Designing a minibinder against bacterial hemoglobin

This site on bacterial hemoglobin mixes hydrophobic side chains with polar and charged ones. The chemical problem is to cover the greasy surface closely while giving nearby polar groups suitable partners.

Target sequence: MTPQQVSLIRRQFGIVAERKDDFAAAFYDALFYVDPTLRPLFPADMRPARQQFVKALAHAILALDDLDAVIEDVRALGLRHVGYGAEPDQDNVVGEALLSALAETLGEAFDGSAQAAWALAYGTMTDVMAGPAAGVPRLHA

Starting binder, a helical design of 83 residues: DDDDDDEDEEAFLRFLIILSKIKLKRLLKRIASVIKKLKKSKDDEEATEALREILRAVIKKFKENVERLFKLYEKLIEAIEKQ

This is the structural model for those sequences.
């Protein structure tokens, strides 16, 4: 990812964070629209899952600069380097829901450049977040 | 304060568990789809063998993601115990 793409993602996340409850609701609404069979994984009260999503996304965005360290952790555990969005057979329902929620929340600010940056970051973030070595950087220091 | 950092780590791990459960559900749907195609291909030996190889690969991914889910629960327990 380029420094410009990282800056764009961080700026746009700042905007959606001011509307975080609506943004997270849009994410889960889009997720269940794409695949209704996912709904039983969640309780009727979605407020905790919404909070968890926003916090996890904020956490991942702050870690974008530390991708090289995460790659070495993955390599040290014997895992593939496929986390950089290079896997052609990855199911992308979570990414589709994220991009949909961003488009809804950001409106015209979510242009082609923004979509490309977020799509690239999502591939990286999900591999980092889903990997066995998903060490979470401490964000407050 | 320190309580906020611990709660952020817990929330992050809980979301990773959500992602892992979603992945497992999607893999089960893919397994069912491949099995359905195998039933339709029984008179075509090349198609059947190609589908068997896909099924083996998807089952391997499923097993790997189950192991990942258990590791995520172990990390979640550790994060909760630090609180």
């Amino acid at each position: 990812m380029t420094p410009q793409q990282v800056s764009l993602i961080r700026r746009q996340f700042g905007i959606v964070a001011e509307r975080k409850d609506d943004f997270a609701a849009a994410f889960y609404d889009a997720l269940f629209y794409v695949d209704p069979t996912l709904r039983p994984l969640f309780p009727a009260d979605m407020r905790p899952a919404r909070q968890q999503f926003v916090k996890a996304l904020a956490h991942a965005i702050l870690a974008l600069d530390d991708l090289d360290a995460v790659i070495e952790d993955v390599r040290a555990l014997g895992l593939r380097h496929v986390g950089y969005g290079a896997e052609p057979d990855q199911d992308n329902v979570v990414g589709e829901a994220l991009l949909s929620a961003l488009a809804e929340t950001l409106g015209e600010a979510f242009d082609g450049s923004a979509q490309a940056a977020w799509a690239l970051a999502y591939g990286t973030m999900t591999d980092v977040m889903a990997g066995p070595a998903a060490g979470v950087p401490r964000l407050h220091a | 304060d320190d309580d906020d950092d611990d709660e952020d780590e817990e929330a992050f791990l809980r979301f990773l568990i959500i992602l892992s459960k979603i992945k497992l559900k999607r893999l089960l749907k893919r397994i069912a789809s491949v099995i359905k195609k195998l039933k339709k291909s029984k008179d075509d030996e090349e198609a059947t063998e190609a589908l068997r190889e896909i099924l083996r690969a998807v089952i391997k991914k499923f097993k790997e993601n189950v192991e990942r889910l258990f590791k995520l629960y172990e990390k979640l327990i550790e994060a909760i115990e630090k609180q």

All structures and binding outcomes here are computational estimates, and none has been measured. Each candidate is made from, and compared with, the best design so far, called the incumbent. Mutations are always in the binder.

Candidate 1. Problem: Leu16, in the first helix, packs against target Met129, while Glu64, in the second, has no steady target contact. What does L16P+E64L do? Solution: Predicted binding is greatly reduced, with no reliable pose. Proline lacks a backbone NH and may disrupt the binding helix, although the two mutations are not separated.

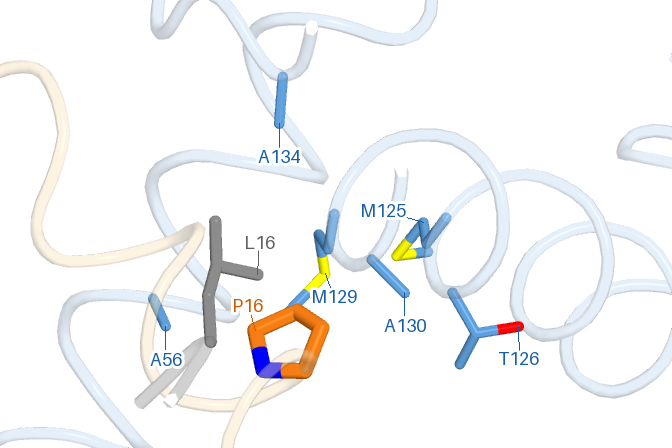
L16P, laid onto the earlier pose near target Met129 and Ala130, with the old side chain gray, the new one orange and target residues blue. The close-ups each come from a single predicted structure, whose polar contacts are dashed; a bond that most other predictions lack is treated as absent in the text.

Candidate 2. Problem: Binder Ile22 rests against target Leu38 and Val94. Can its isomer substitute, in I22L? Solution: The modelled interaction gets much weaker, and the binder's placement becomes uncertain. Leucine is similarly greasy but branches farther from the backbone, so shape probably matters here.

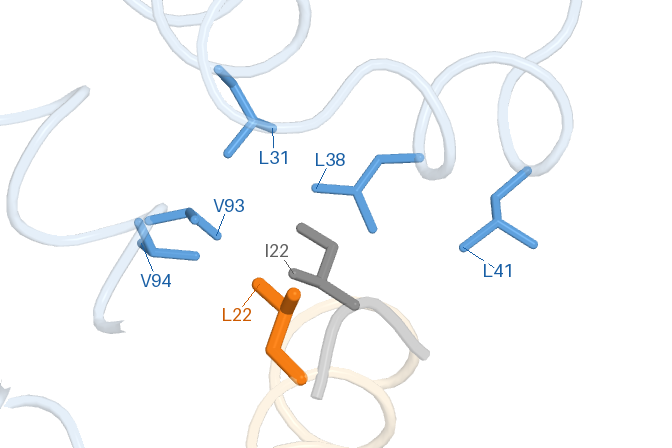
I22L beside target Leu38 and Val94.

Candidate 3. Problem: What happens when L16D replaces the leucine touching target Met129 with an acid? Solution: This is a far poorer predicted binder, without a dependable pose. A carboxylate beside methionine probably gives up water without gaining a compensating partner.

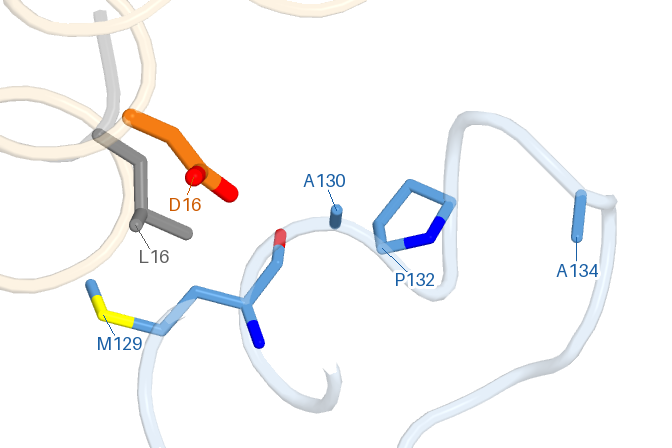
L16D near target Met129 and Ala130.

Candidate 4. Problem: Binder Lys29 forms a salt bridge with target Asp35 and a hydrogen bond with Thr37. How does K29H fare? Solution: Predicted binding is essentially unchanged, and the incumbent stays. His29 loses the salt bridge but keeps the hydrogen bond and packs on Thr37, which may compensate. Binder Leu19 also leaves target Met129, and binder Arg68 leaves Gly131.

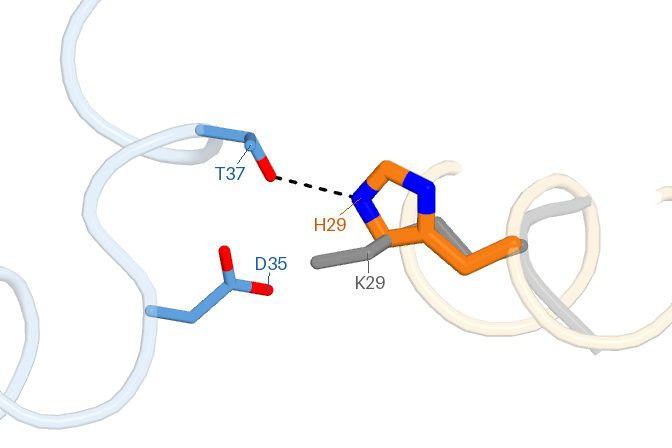
K29H with target Asp35 and Thr37.

Candidate 5. Problem: Binder Arg26 makes salt bridges to target Asp35 and Asp91 and packs on Asp91 and Val93. What follows when it changes along with Lys29, in R26Y+K29H? Solution: The pair is predicted to diminish binding sharply, and no trustworthy pose emerges. Since K29H alone is tolerated, suspicion falls on R26Y, or on removing both positive charges from this acidic patch.

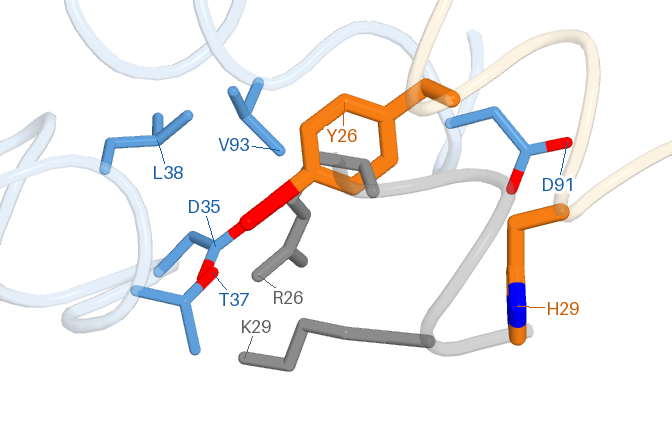
R26Y+K29H near target Asp35, Thr37 and Asp91.

Candidate 6. Problem: Binder Phe15 nestles among target Phe27, Gln52, Phe53, Ala56 and Met129. What is the effect of F15V? Solution: The candidate is far inferior by the score and cannot be placed with confidence. Valine is probably too short to fill the space that the ring occupies.

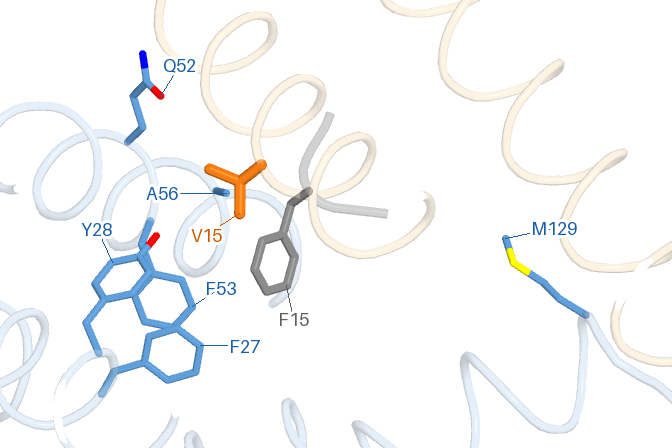
F15V among target Phe27, Phe53 and Ala56.

Candidate 7. Problem: In the second helix, Ala47 has no steady target contact, while Arg68 hydrogen-bonds to the backbone of target Ala130 and touches Ala130 and Gly131. What about A47K+R68L? Solution: Predicted binding is reduced. Neither new residue engages the target consistently. Losing the arginine's contacts is a plausible cause, but an effect of Lys47 cannot be excluded.

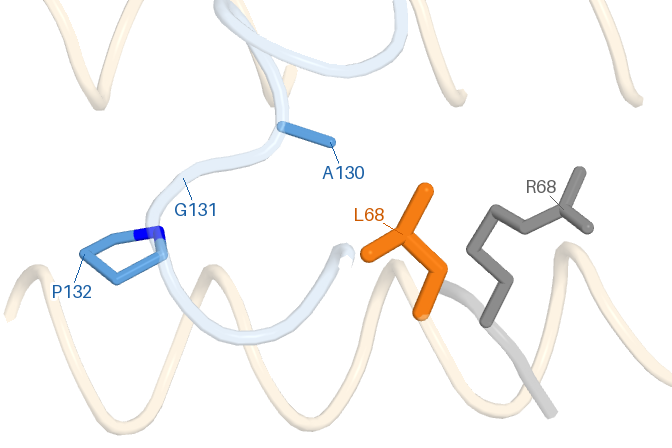
R68L near target Ala130 and Gly131.

Candidate 8. Problem: Can a flexible hydrophobic chain, in F15M, stand in for the ring that meets target Phe27 and Phe53? Solution: The modelled interaction is much weaker, and the pose is unresolved. Methionine reaches farther than valine, so this pocket seems to call for the breadth and rigidity of an aromatic ring.

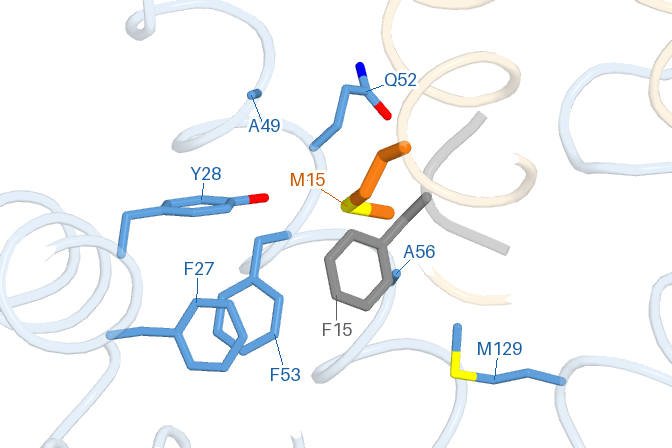
F15M among target Phe27, Phe53 and Met129.

Candidate 9. Problem: Binder Phe12 packs on target Ala56, His59 and Met129, while binder Arg30 only grazes Asp89. What does F12I+R30K do? Solution: Predicted binding is improved, and both mutations pass into the new incumbent. Ile12 keeps Ala56 and His59 but not Met129, and Lys30 has no lasting contact. Binder Leu19 loses Met129 and binder Arg68 loses Ala130, so that hydrogen bond appears dispensable here. A smaller residue at position 12 may seat the helix better, but the contacts do not explain the gain, and neither mutation is tested alone.

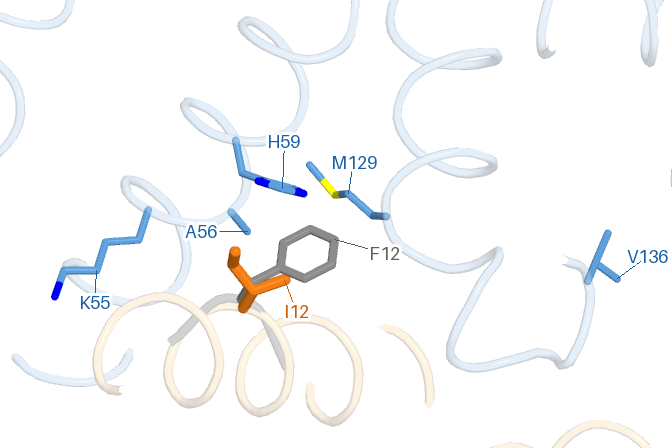
F12I beside target Ala56, His59 and Met129.

Candidate 10. Problem: I22V shortens the isoleucine touching target Leu38 and Val94 while keeping its beta branch. What results? Solution: By the score, it is greatly inferior. Val22 touches Leu38 but no longer Val94, and binder Ile18 loses target Ala49. Isoleucine's extra carbon seems necessary to span this patch.

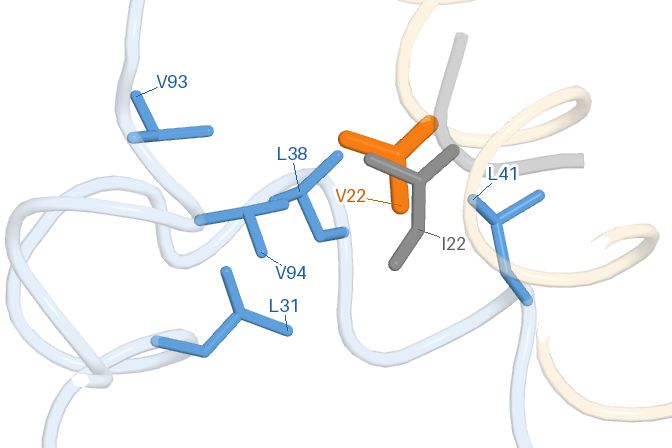
I22V with target Leu38 and Val94.

Candidate 11. Problem: How does I22F, which offers target Leu38 and Val94 a ring in place of isoleucine, compare? Solution: Predicted binding falls steeply, with no convincing pose. The ring is probably too bulky. Together with the leucine and valine results, this suggests a space closely matched to isoleucine.

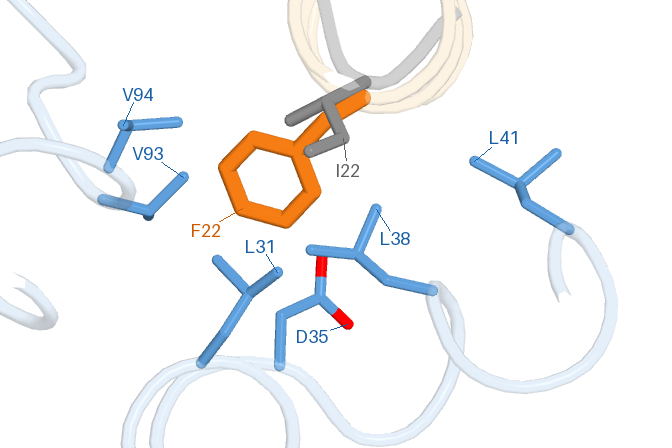
I22F, laid onto the earlier pose, near target Leu38 and Val94.

Candidate 12. Problem: Lys71, in the binder's second helix, makes no regular contact with the target. What does K71Y change? Solution: The candidate is about level by the score and is not kept. Tyr71 packs on target Ala133 and the pose shifts, but this peripheral contact apparently brings little net benefit.

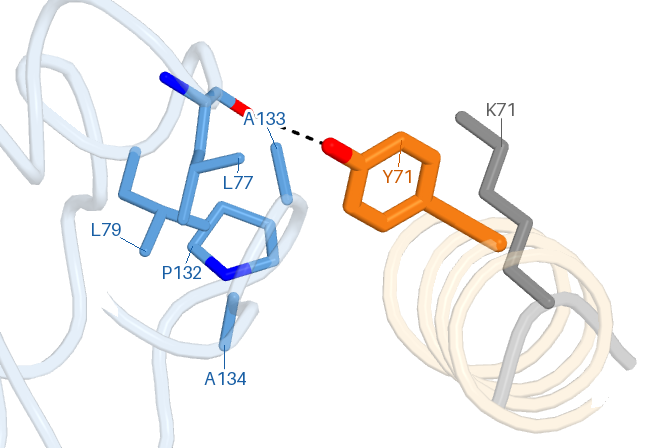
K71Y near target Pro132 and Ala133.

Candidate 13. Problem: Binder Lys25 lies against target Thr37 and Leu38. What comes of K25H? Solution: The modelled interaction gets stronger, and this candidate becomes the incumbent. His25 keeps that packing, reaches Leu41, and hydrogen-bonds to both the side chain and backbone of Thr37. Imidazole probably suits this border between polar and greasy surface because it offers hydrogen-bonding nitrogens on a compact, flat ring.

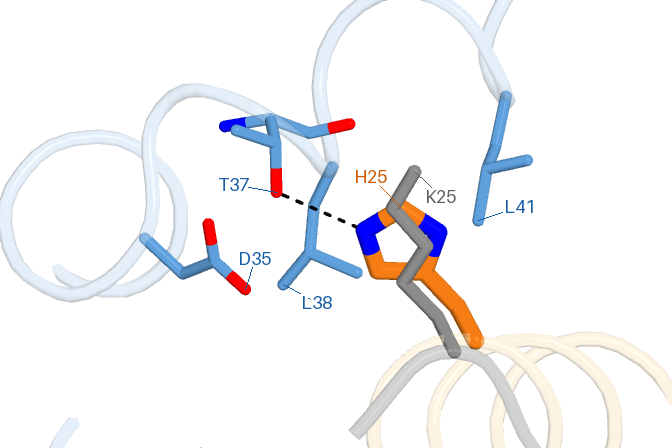
K25H with target Thr37, Leu38 and Leu41.

Candidate 14. Problem: Binder Leu16 still packs on target Met129. How does L16D behave in the present incumbent? Solution: It is a poorer predicted binder, though the drop is smaller than before. The pose shifts, Asp16 touches Met129, and binder Leu19 and Arg68 also come into contact with that methionine. This rearrangement may cushion a charge that remains ill suited to its neighbour.

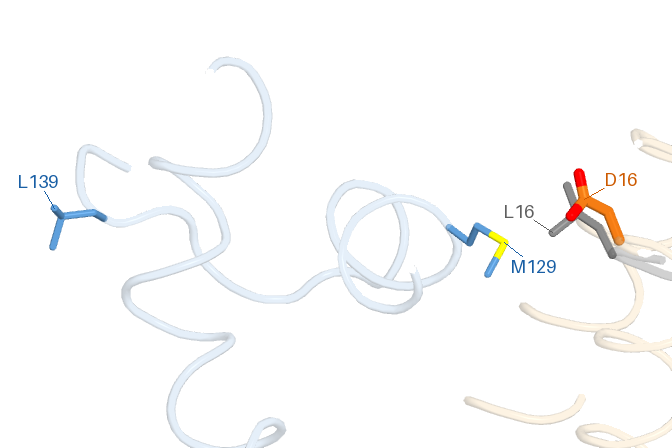
L16D near target Met129 and Leu139.

Candidate 15. Problem: Binder Phe15 now contacts target Phe27, Gln52, Phe53 and Ala56. What does F15V do in this setting? Solution: Predicted binding is again greatly reduced. Val15 retains Gln52 and Ala56 but reaches neither aromatic residue. As the pose shifts, binder Ile18 loses Ala49, and binder His25 loses Leu41 and its bond to the Thr37 backbone. The ring therefore seems to position much of the helix.

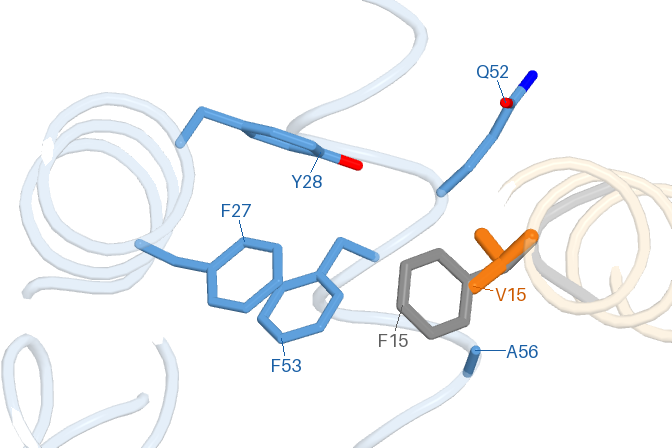
F15V among target Phe27, Gln52, Phe53 and Ala56.

Candidate 16. Problem: Binder Ala11 packs on target Gln52 and Lys55, and binder Leu16 on Met129. What is the outcome of A11D+L16D? Solution: The pair is predicted to diminish binding greatly, more than L16D alone, and the incumbent stays. Asp11 keeps its neighbours and adds a salt bridge to Lys55, while Asp16 only brushes Met129. Binder Ile22 gains target Phe42, but Ile12 loses Ala56, Phe15 loses Phe27, and Ile18 loses Ala49. In this pairing, Asp11 probably costs more in packing than its salt bridge returns.

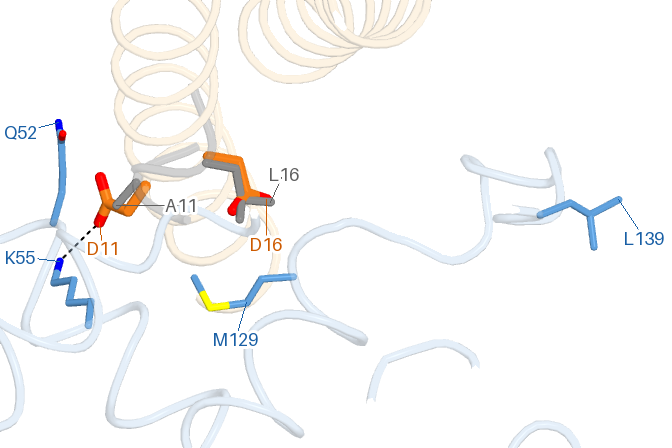
A11D+L16D near target Gln52, Lys55 and Met129.

The best design overall is candidate 13, which carries F12I+K25H+R30K. It is a far better predicted binder than the start, with a confidently modelled interface.

Final sequence: DDDDDDEDEEAILRFLIILSKIKLHRLLKKIASVIKKLKKSKDDEEATEALREILRAVIKKFKENVERLFKLYEKLIEAIEKQ

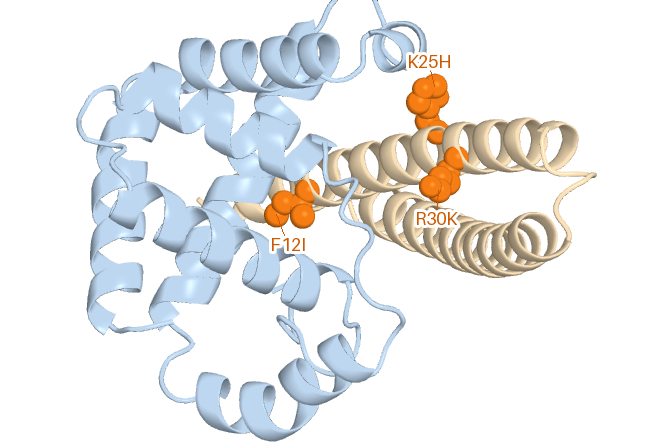
The whole final complex, with the target pale blue, the binder pale orange and side chains that differ from the start as orange spheres.

The predictions favor an interface carried by the binder's first helix. Its hydrophobic core calls for phenylalanine at position 15 against target Phe27 and Phe53, isoleucine at 22 across Leu38 and Val94, and leucine at 16 on Met129. Binder Ile18 and Leu19, never varied, add packing. A small residue at 11 appears to suit the space by target Gln52 and Lys55, and isoleucine at 12 fits beside Ala56 and His59, though it is tested only together with R30K.

Around this core, the models prefer histidine at 25 for target Thr37 and retain arginine at 26 for Asp35 and Asp91. Position 29 accepts lysine or histidine, and binder Asp8 pairs with target Lys55 throughout the starting and final interfaces. The predictions argue against reshaping positions 15 or 22, placing an acid at 16, removing both positive charges at 26 and 29, and probably introducing proline into the binding helix. They give little reason to add a peripheral contact or salt bridge at the expense of the central packing.